# Design review: a helical minibinder against a fungal hypersensitive response-inducing protein

The target is a hypersensitive response-inducing protein from the Sordariomycetes fungi, or possibly one domain of it.

Target sequence: MKFSAVIFAAGASAAAVKRQQAVFEVSDFSAACIPHSSQCLYSFGVLQPGTMEQTPVHCEAMVTSDGSLPEIQDGTCGESSRTFTVTKSAEGLTLVVSQPITPSSDQTGQHLIPNGELVTSDEPNARVQSYQGSPNFDLIPQ

Starting binder, 89 residues: DLEELEEDTNEIEQLLKELPKYGKNEEIIAKAVRYMAKMTKEELRKLLKKTKSKKDRRTIKRNVRRNEEVIKKATKSIAEAKRRRKANQ

In silico complex, binder last:
């Protein structure tokens, strides 16, 4: 019986396709705590697919921290209405980008940065965390 | 105050000169340098609005230009580092 391989590939394709609902595309993502500094930076571009937008809007925040990448509550994205947050959990860091669609509703997209993509340097005077994953990823609906 | 902002500018310029020593971290450090220069420039502009002394105003304007040059150079460094990263993909 080979139908499960073919049929489940078709059904599994429908169930395994996780990319199809990108709300935003993140590009050039960088996140690191600066060696010998109390500052950490998040820096990335955000593009809304399926619109006339061709140039990513730049989002960034620099925040004082203890060498680990911090949560961000009020991240901003250039002169746009887009904002971002970063929240910590046991699984890693969750990036959320939000944009008003109407006066009463927002469009949001999220991505989990797993702990495996976060690396801490092991130098005695510069134990600082940085992101070492792909610089590009999609934000999907919550 | 002006003295603190000028010292911040000195430190930012030194970090810019030292970018090559950060190796694979050069891109993110250049982004941090650019961010710090933008913030320092913004504070200098706020201070300029409140400053009457011609001598102090000249010093503030000079430091705004210093930070504008840092922003320009850091932006170039970011683009160069990005090109190197893509060439290795």
């Amino acid at each position: 019986m080979k139908f499960s391989a073919v049929i489940f590939a078709a059904g599994a394709s429908a169930a395994a396709v996780k990319r199809q609902q990108a709300v935003f595309e993140v590009s050039d993502f960088s996140a690191a705590c600066i060696p010998h500094s109390s500052q950490c930076l998040y820096s990335f571009g955000v593009l809304q697919p399926g619109t006339m937008e061709q140039t990513p809007v730049h989002c960034e925040a620099m925040v004082t921290s203890d060498g680990s990448l911090p949560e961000i509550q009020d991240g901003t994205c250039g002169e746009s209405s887009r904002t971002f947050t970063v929240t910590k959990s046991a699984e890693g860091l969750t990036l959320v980008v939000s944009q008003p669609i109407t006066p009463s509703s927002d469009q949001t997209g999220q991505h989990l940065i797993p702990n495996g993509e976060l690396v801490t340097s092991d130098e005695p005077n510069a134990r600082v965390q940085s992101y070492q994953g792909s610089p590009n990823f999609d934000l999907i609906p919550q | 105050d002006l003295e603190e902002l000028e010292e911040d500018t000195n430190e930012i310029e030194q970090l810019l000169k030292e970018l090559p020593k950060y190796g694979k971290n050069e891109e993110i450090i250049a982004k941090a340098v650019r961010y710090m220069a933008k913030m320092t420039k913004e504070e200098l502009r706020k201070l300029l609005k409140k400053t009457k002394s011609k001598k102090d105003r000249r010093t503030i304007k000079r430091n705004v230009r210093r930070n504008e040059e840092v922003i320009k150079k850091a932006t170039k460094s970011i683009a160069e580092a990005k090109r190197r990263r893509k060439a290795n993909q």

The site is a β-strand surface bordered by loops. The target's strands present small residues such as S30 and A32, the hydrophobic L41 and M62, and the acidic E60. Its loops add the hydrophobic I34, P35 and P135, the polar Q132 and another acid, D28. All structures and binding outcomes described here are computational predictions, not measurements.

The starting binder meets this surface mainly through helix 2. Binder I28 rests on target S30, A32 and L41, while binder I29 and A32 lie against target I34. Binder K31 hydrogen-bonds to target S30 and the backbone of D28. Further along, binder Y35 covers target L41 and E60 through M62, binder M36 touches target M62, and binder K38 pairs with target E60. From helix 3, K82 and R85 form salt bridges with target D28.

Each variant is made from, and compared with, the best design so far, called the parent.

## 1. V33A

V33A, applied to the starting design, is predicted to yield a tighter binder. This helix 2 position has no lasting contact with the target as either valine or alanine. The changes appear elsewhere: binder L15 now meets target I34, and binder N25 hydrogen-bonds to target Q132. The smaller side chain may let the binder's helices settle differently against the site. V33A is carried forward.

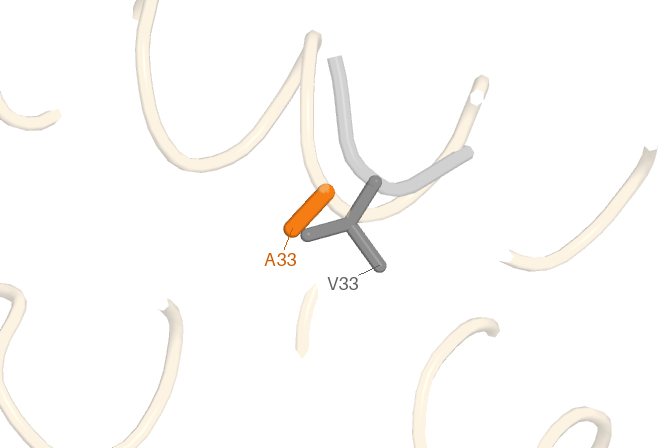
V33A, with the old side chain in gray and the new in orange; target residues, blue in close-ups, are too distant to appear here. Each close-up shows one of several predicted models, with close polar atoms joined by dashes; only those that persist from model to model count as bonds in the text.

## 2. A32T

Against the parent, A32T is predicted to leave a poorer binder. Threonine at this helix 2 position touches target I34, as alanine does. However, binder I28 loses target A31 and L41, and binder N25 loses its hydrogen bond to target Q132. A β-branched side chain plausibly needs more room than this spot offers and disturbs its neighbours. Alanine stays.

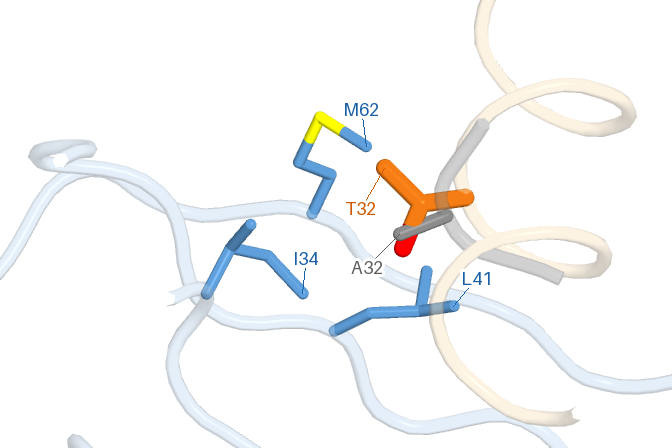
Binder A32T with target I34, L41 and M62.

## 3. K82M and R85H

The K82M, R85H variant is compared with the parent, and its modelled binding is judged far worse. Methionine still lies against target D28 but cannot replace the lysine's salt bridge. Histidine keeps neither the arginine's bridge to D28 nor its contact with target P135. Binder L15, Y22 and N25 also lose their contacts, although binder Y35 gains target A61 and binder K38 pairs with target E60.

Removing helix 3's positive charge from around the target's aspartate is the likely cost, but the share of each substitution is unknown. Neither is kept.

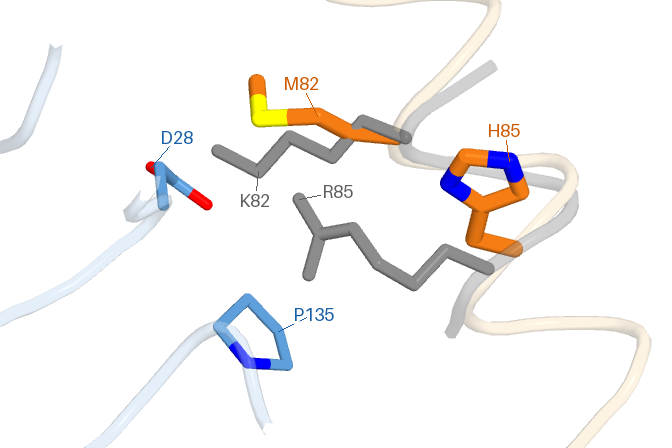
Binder K82M and R85H with target D28 and P135.

## 4. E27R and I28H

With E27R and I28H, predicted affinity is essentially unaltered. In helix 2, E27 only grazes target S30, whereas arginine forms a salt bridge with target D28. Histidine retains the isoleucine's packing and adds hydrogen bonds to target S30 and the backbone of target A32.

Binder K31 also gains a bridge to target D28, but binder K82 lets go of that residue and binder N25 loses target Q132. The new polar interactions seem to substitute for old ones with no net benefit. The parent stands.

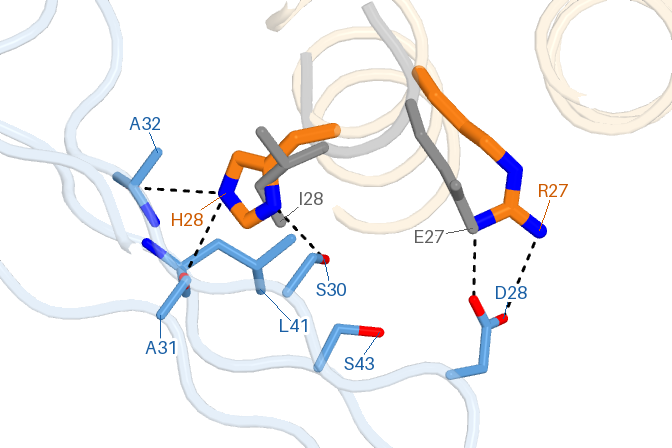
Binder E27R and I28H with target D28, S30, A31, A32 and L41.

## 5. I29E

Against the parent, the I29E variant loses on predicted affinity. Isoleucine in helix 2 sits against target I34 and P35, which glutamate hardly reaches. Binder L15 and Y22 lose the same loop, and binder N25 trades its bond to target Q132 for contact with P35. Gains at binder Y35 and K38 do not compensate. A carboxylate is probably a poor partner for this nonpolar patch, which offers nothing to replace the water around the charge. The substitution is dropped.

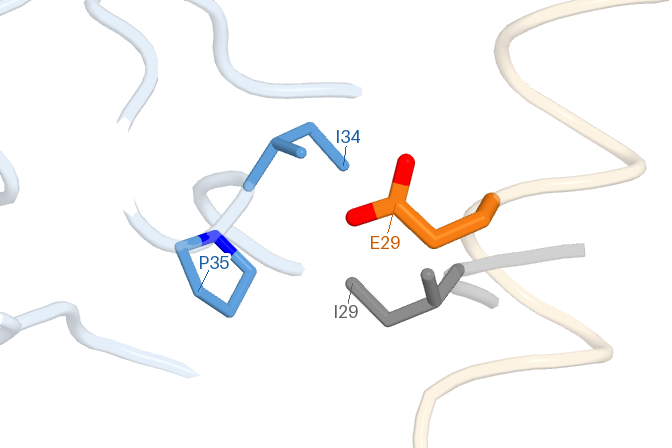
Binder I29E with target I34 and P35.

## 6. K24H and K31R

K24H and K31R together are predicted to yield a much looser binder. In the binder's loop, K24 has only a glancing contact with target Q132, and histidine has no steady one. The larger change is at binder position 31, where arginine gives up the lysine's hydrogen bonds to target S30 and the D28 backbone and merely brushes target S30 and L41. Binder K82 also stops packing against target D28.

Arginine preserves the charge, so the lysine's reach and compact amino group may be what matters, although K24H could contribute. Both substitutions are discarded.

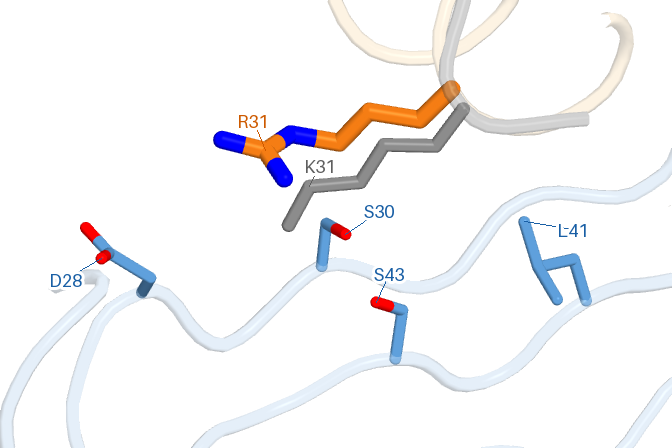
Binder K31R with target D28, S30, L41 and S43.

## 7. A32Y

A32Y is predicted to make a poorer binder than the parent. Tyrosine keeps the alanine's contact with target I34 and extends to target Q39 and M62, while binder L15 comes away from I34. Touching more of the target does not help here. Taken with the threonine result, this suggests that helix 2 approaches too closely at this point to accept extra bulk comfortably. Alanine again stays.

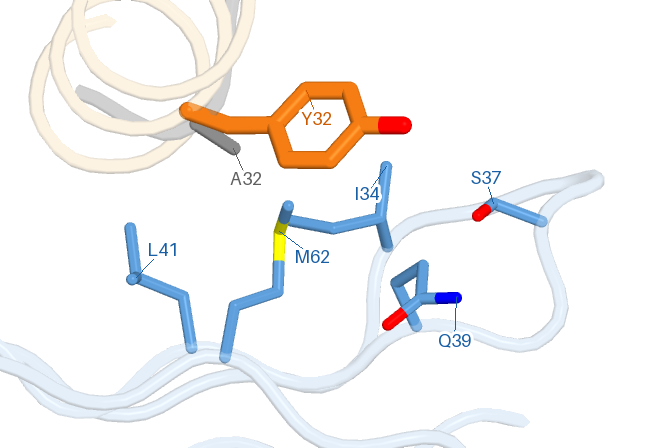
Binder A32Y with target I34, S37, Q39, L41 and M62.

## 8. Y22W and K31Y

Set against the parent, the Y22W, K31Y variant is judged far worse in computed binding. In the parent, Y22 of helix 1 leans on target P35 and P124, and binder K31 makes its hydrogen bonds to target D28 and S30. The variant cannot be placed reliably on the target, so there are no new contacts to interpret. Loss of the lysine is a reasonable suspect, but the tryptophan's effect cannot be separated from it. Neither is carried forward.

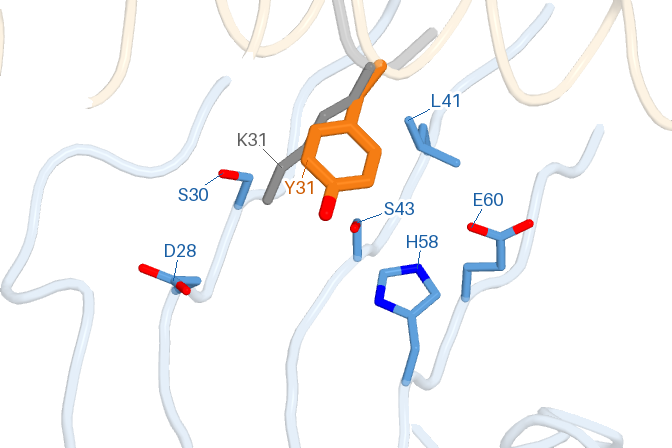
Binder K31Y with target D28, S30, L41, S43, H58 and E60.

## 9. K31V

Predicted affinity for K31V is severely compromised. Again no dependable bound arrangement emerges, and this time the lysine is the only residue changed. Valine is short and nonpolar, and its side chain cannot donate hydrogen bonds to target S30 or the D28 backbone. Together with the arginine and tyrosine variants, this points to binder K31 as a polar anchor with strict geometry. The parent is retained.

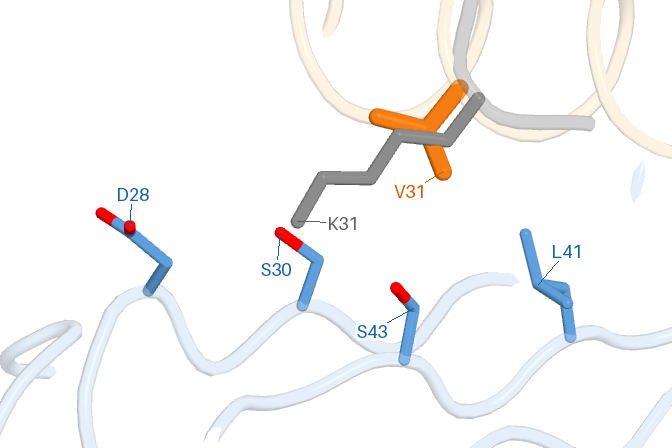
Binder K31V with target D28, S30, L41 and S43.

## 10. Y22V

Against the parent, the Y22V variant roughly ties on predicted affinity. Valine gives up the tyrosine's contacts with target P35 and P124, and the hydrogen bond from binder N25 to target Q132 disappears too. These interactions therefore appear to contribute little, and losing them is unlikely to explain the earlier declines by itself. The parent keeps Y22.

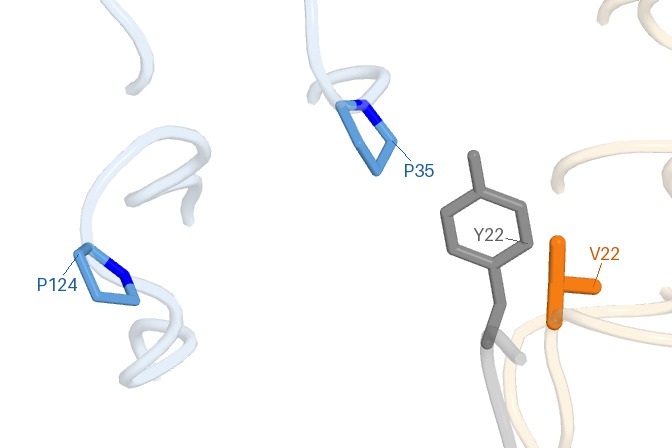
Binder Y22V with target P35 and P124.

## 11. I29P

I29P, applied to the parent, is expected to yield a much looser binder. Proline loses the isoleucine's hold on target I34 and P35, and the binder shifts on the site. Binder L15, N25 and I28 lose contacts, while binder K31, Y35 and K38 gain some. Proline lacks the backbone NH that a helix uses for hydrogen bonding, so it probably distorts helix 2 as well as uncovering the hydrophobic patch. It is not kept.

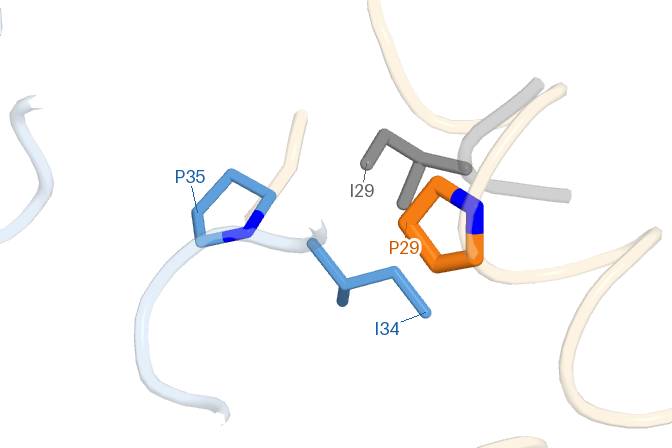
Binder I29P with target I34 and P35.

## 12. I29F and M39A

Against the parent, I29F with M39A is predicted to give a better binder. Phenylalanine covers target I34 and P35, just as isoleucine does, and position 39 of helix 2 has no steady target contact before or after. The ring may fit the loop more fully, or the alanine may ease packing within the binder; the contacts do not settle which. Both substitutions enter the new parent.

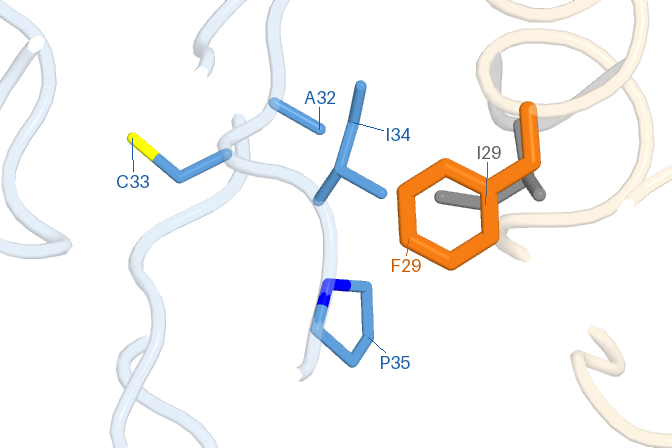
Binder I29F with target A32, C33, I34 and P35.

## 13. E26I and I28V

The E26I, I28V variant is weighed against this parent, and its modelled binding is judged better. Position 26 of helix 2 makes no persistent target contact with either side chain. At binder position 28, valine keeps target S30, A31 and A32 but no longer reaches L41.

A shorter side chain may sit more easily over those small strand residues, or replacing the glutamate may benefit the binder indirectly. Neither substitution is tested alone, and both are carried forward.

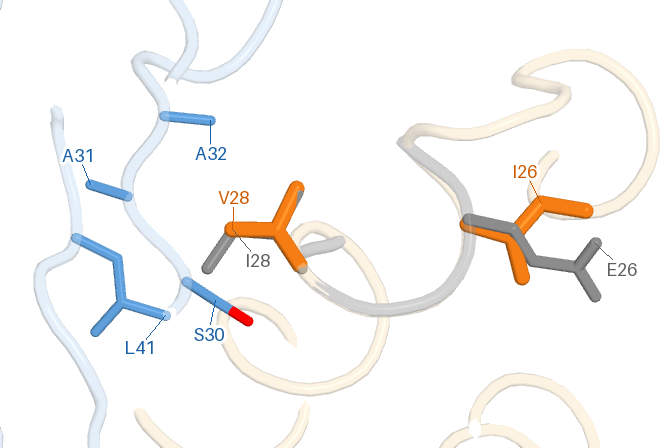
Binder E26I and I28V with target S30, A31, A32 and L41.

## 14. K24T and M36E

With K24T and M36E, predicted affinity is compromised. In the binder's loop, threonine hydrogen-bonds to target Q132, where lysine simply rests against it. In helix 2, glutamate takes over the methionine's contact with target M62. Placing a charge against that hydrophobic side chain plausibly costs more than the new hydrogen bond returns, though either substitution could be responsible. The parent is unchanged.

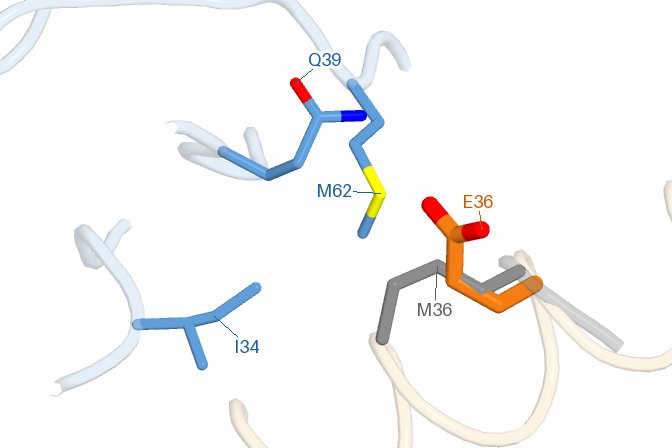
Binder M36E with target I34, Q39 and M62.

## 15. F29L

The F29L variant about ties with the parent on computed affinity. Leucine maintains the packing against target I34 and P35, and binder M36 picks up a contact with I34. An aromatic ring seems unnecessary here, provided a sizeable hydrophobic side chain covers the loop. F29 remains in the parent.

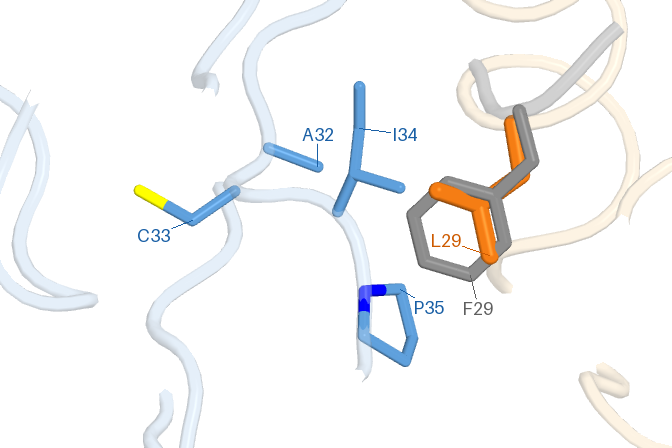
Binder F29L with target A32, C33, I34 and P35.

## 16. Y22R

Y22R yields a binder predicted to be about equivalent to the parent. The tyrosine's contact with target P35 gives way to a salt bridge between arginine and target E123, and binder F29 additionally touches target A32. A bridge at the edge of an interface often gains little because water competes for both charges. As with valine, this helix 1 position looks tolerant. The substitution is not adopted.

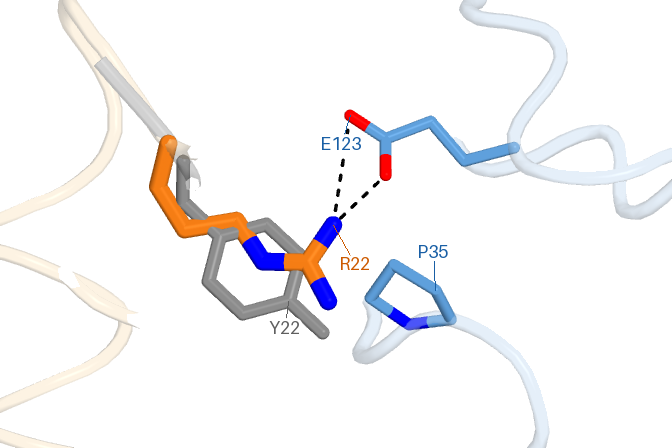
Binder Y22R with target P35 and E123.

## 17. F29G and K82R

Against the parent, F29G with K82R is predicted to leave a poorer binder. Glycine has no side chain to lay against target I34 and P35, whereas arginine in helix 3 preserves the lysine's packing and salt bridge with target D28. New contacts from binder K31 to target S43 and from binder M36 to target Q39 do not make up the difference. Glycine, which also tends to destabilize helices, is the likelier cause, but it is not tested alone. Neither substitution is kept.

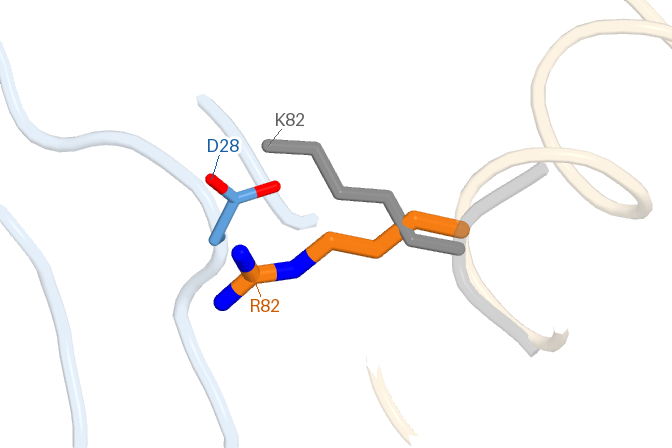
Binder K82R with target D28.

## 18. N10E and F29I

Compared with the parent, the N10E, F29I variant is judged about equivalent in predicted binding. Position 10 of helix 1 has no lasting target contact in either form. Isoleucine at binder position 29 holds target I34 but not P35. Unless N10E masks a loss, isoleucine serves about as well as phenylalanine in this background, which cautions against crediting I29F alone for the gain in variant 12. The parent stands.

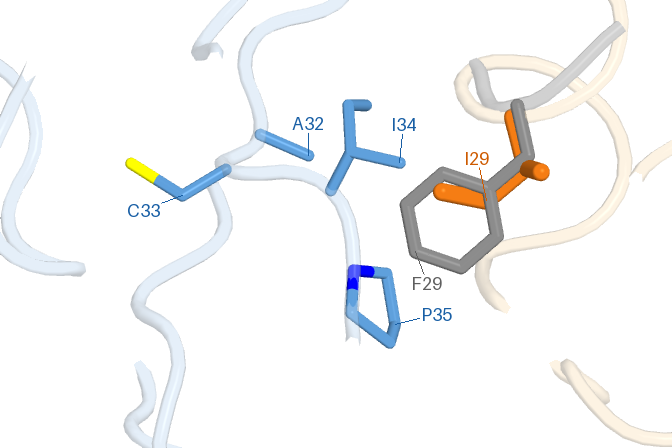
Binder F29I with target A32, C33, I34 and P35.

## The resulting design

The best design overall is variant 13, which carries E26I, I28V, I29F, V33A and M39A. It is predicted to bind far better than the starting design, and its interface is modelled with confidence.

Final sequence: DLEELEEDTNEIEQLLKELPKYGKNIEVFAKAARYMAKATKEELRKLLKKTKSKKDRRTIKRNVRRNEEVIKKATKSIAEAKRRRKANQ

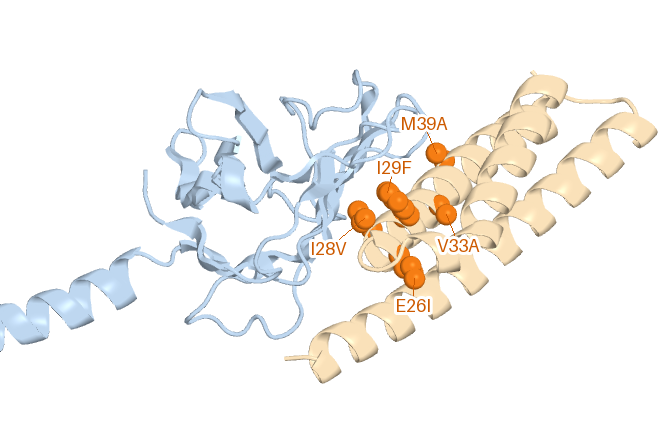
The final complex, with the target in pale blue, the binder in pale orange and the side chains that differ from the start as orange spheres.

## What this target wants from a binder

The predictions favor hydrogen-bond donors and positive charge around target D28 and S30. Lysine at binder position 31 is the clearest requirement, since every variant that replaces it fares far worse, including the one with arginine. Binder K82 and R85 supply salt bridges to target D28, and replacing them together with methionine and histidine is costly. The K82 bridge can lapse in a variant where other basic residues take its place.

Along the rest of helix 2, the predictions favor nonpolar side chains sized to the surface beneath them. Binder position 29 needs a substantial hydrophobe over target I34 and P35, and phenylalanine, leucine and isoleucine all serve. Binder position 32 does best as alanine. Valine suits binder position 28, though a variant with histidine there holds level with its parent. Binder Y35 and M36 cover the region around target L41 and M62, with Y35 untested by substitution.

Binder position 22 tolerates quite different side chains. Positions away from the interface deserve attention, as each predicted improvement includes a substitution at one of them, namely binder position 26, 33 or 39. The predictions argue against added bulk at binder position 32, against glutamate or proline at 29, and, less certainly, against glycine at 29 or glutamate at 36. They give no sign that extra salt bridges or hydrogen bonds can make up for a disturbed lysine anchor or an uncovered hydrophobic loop.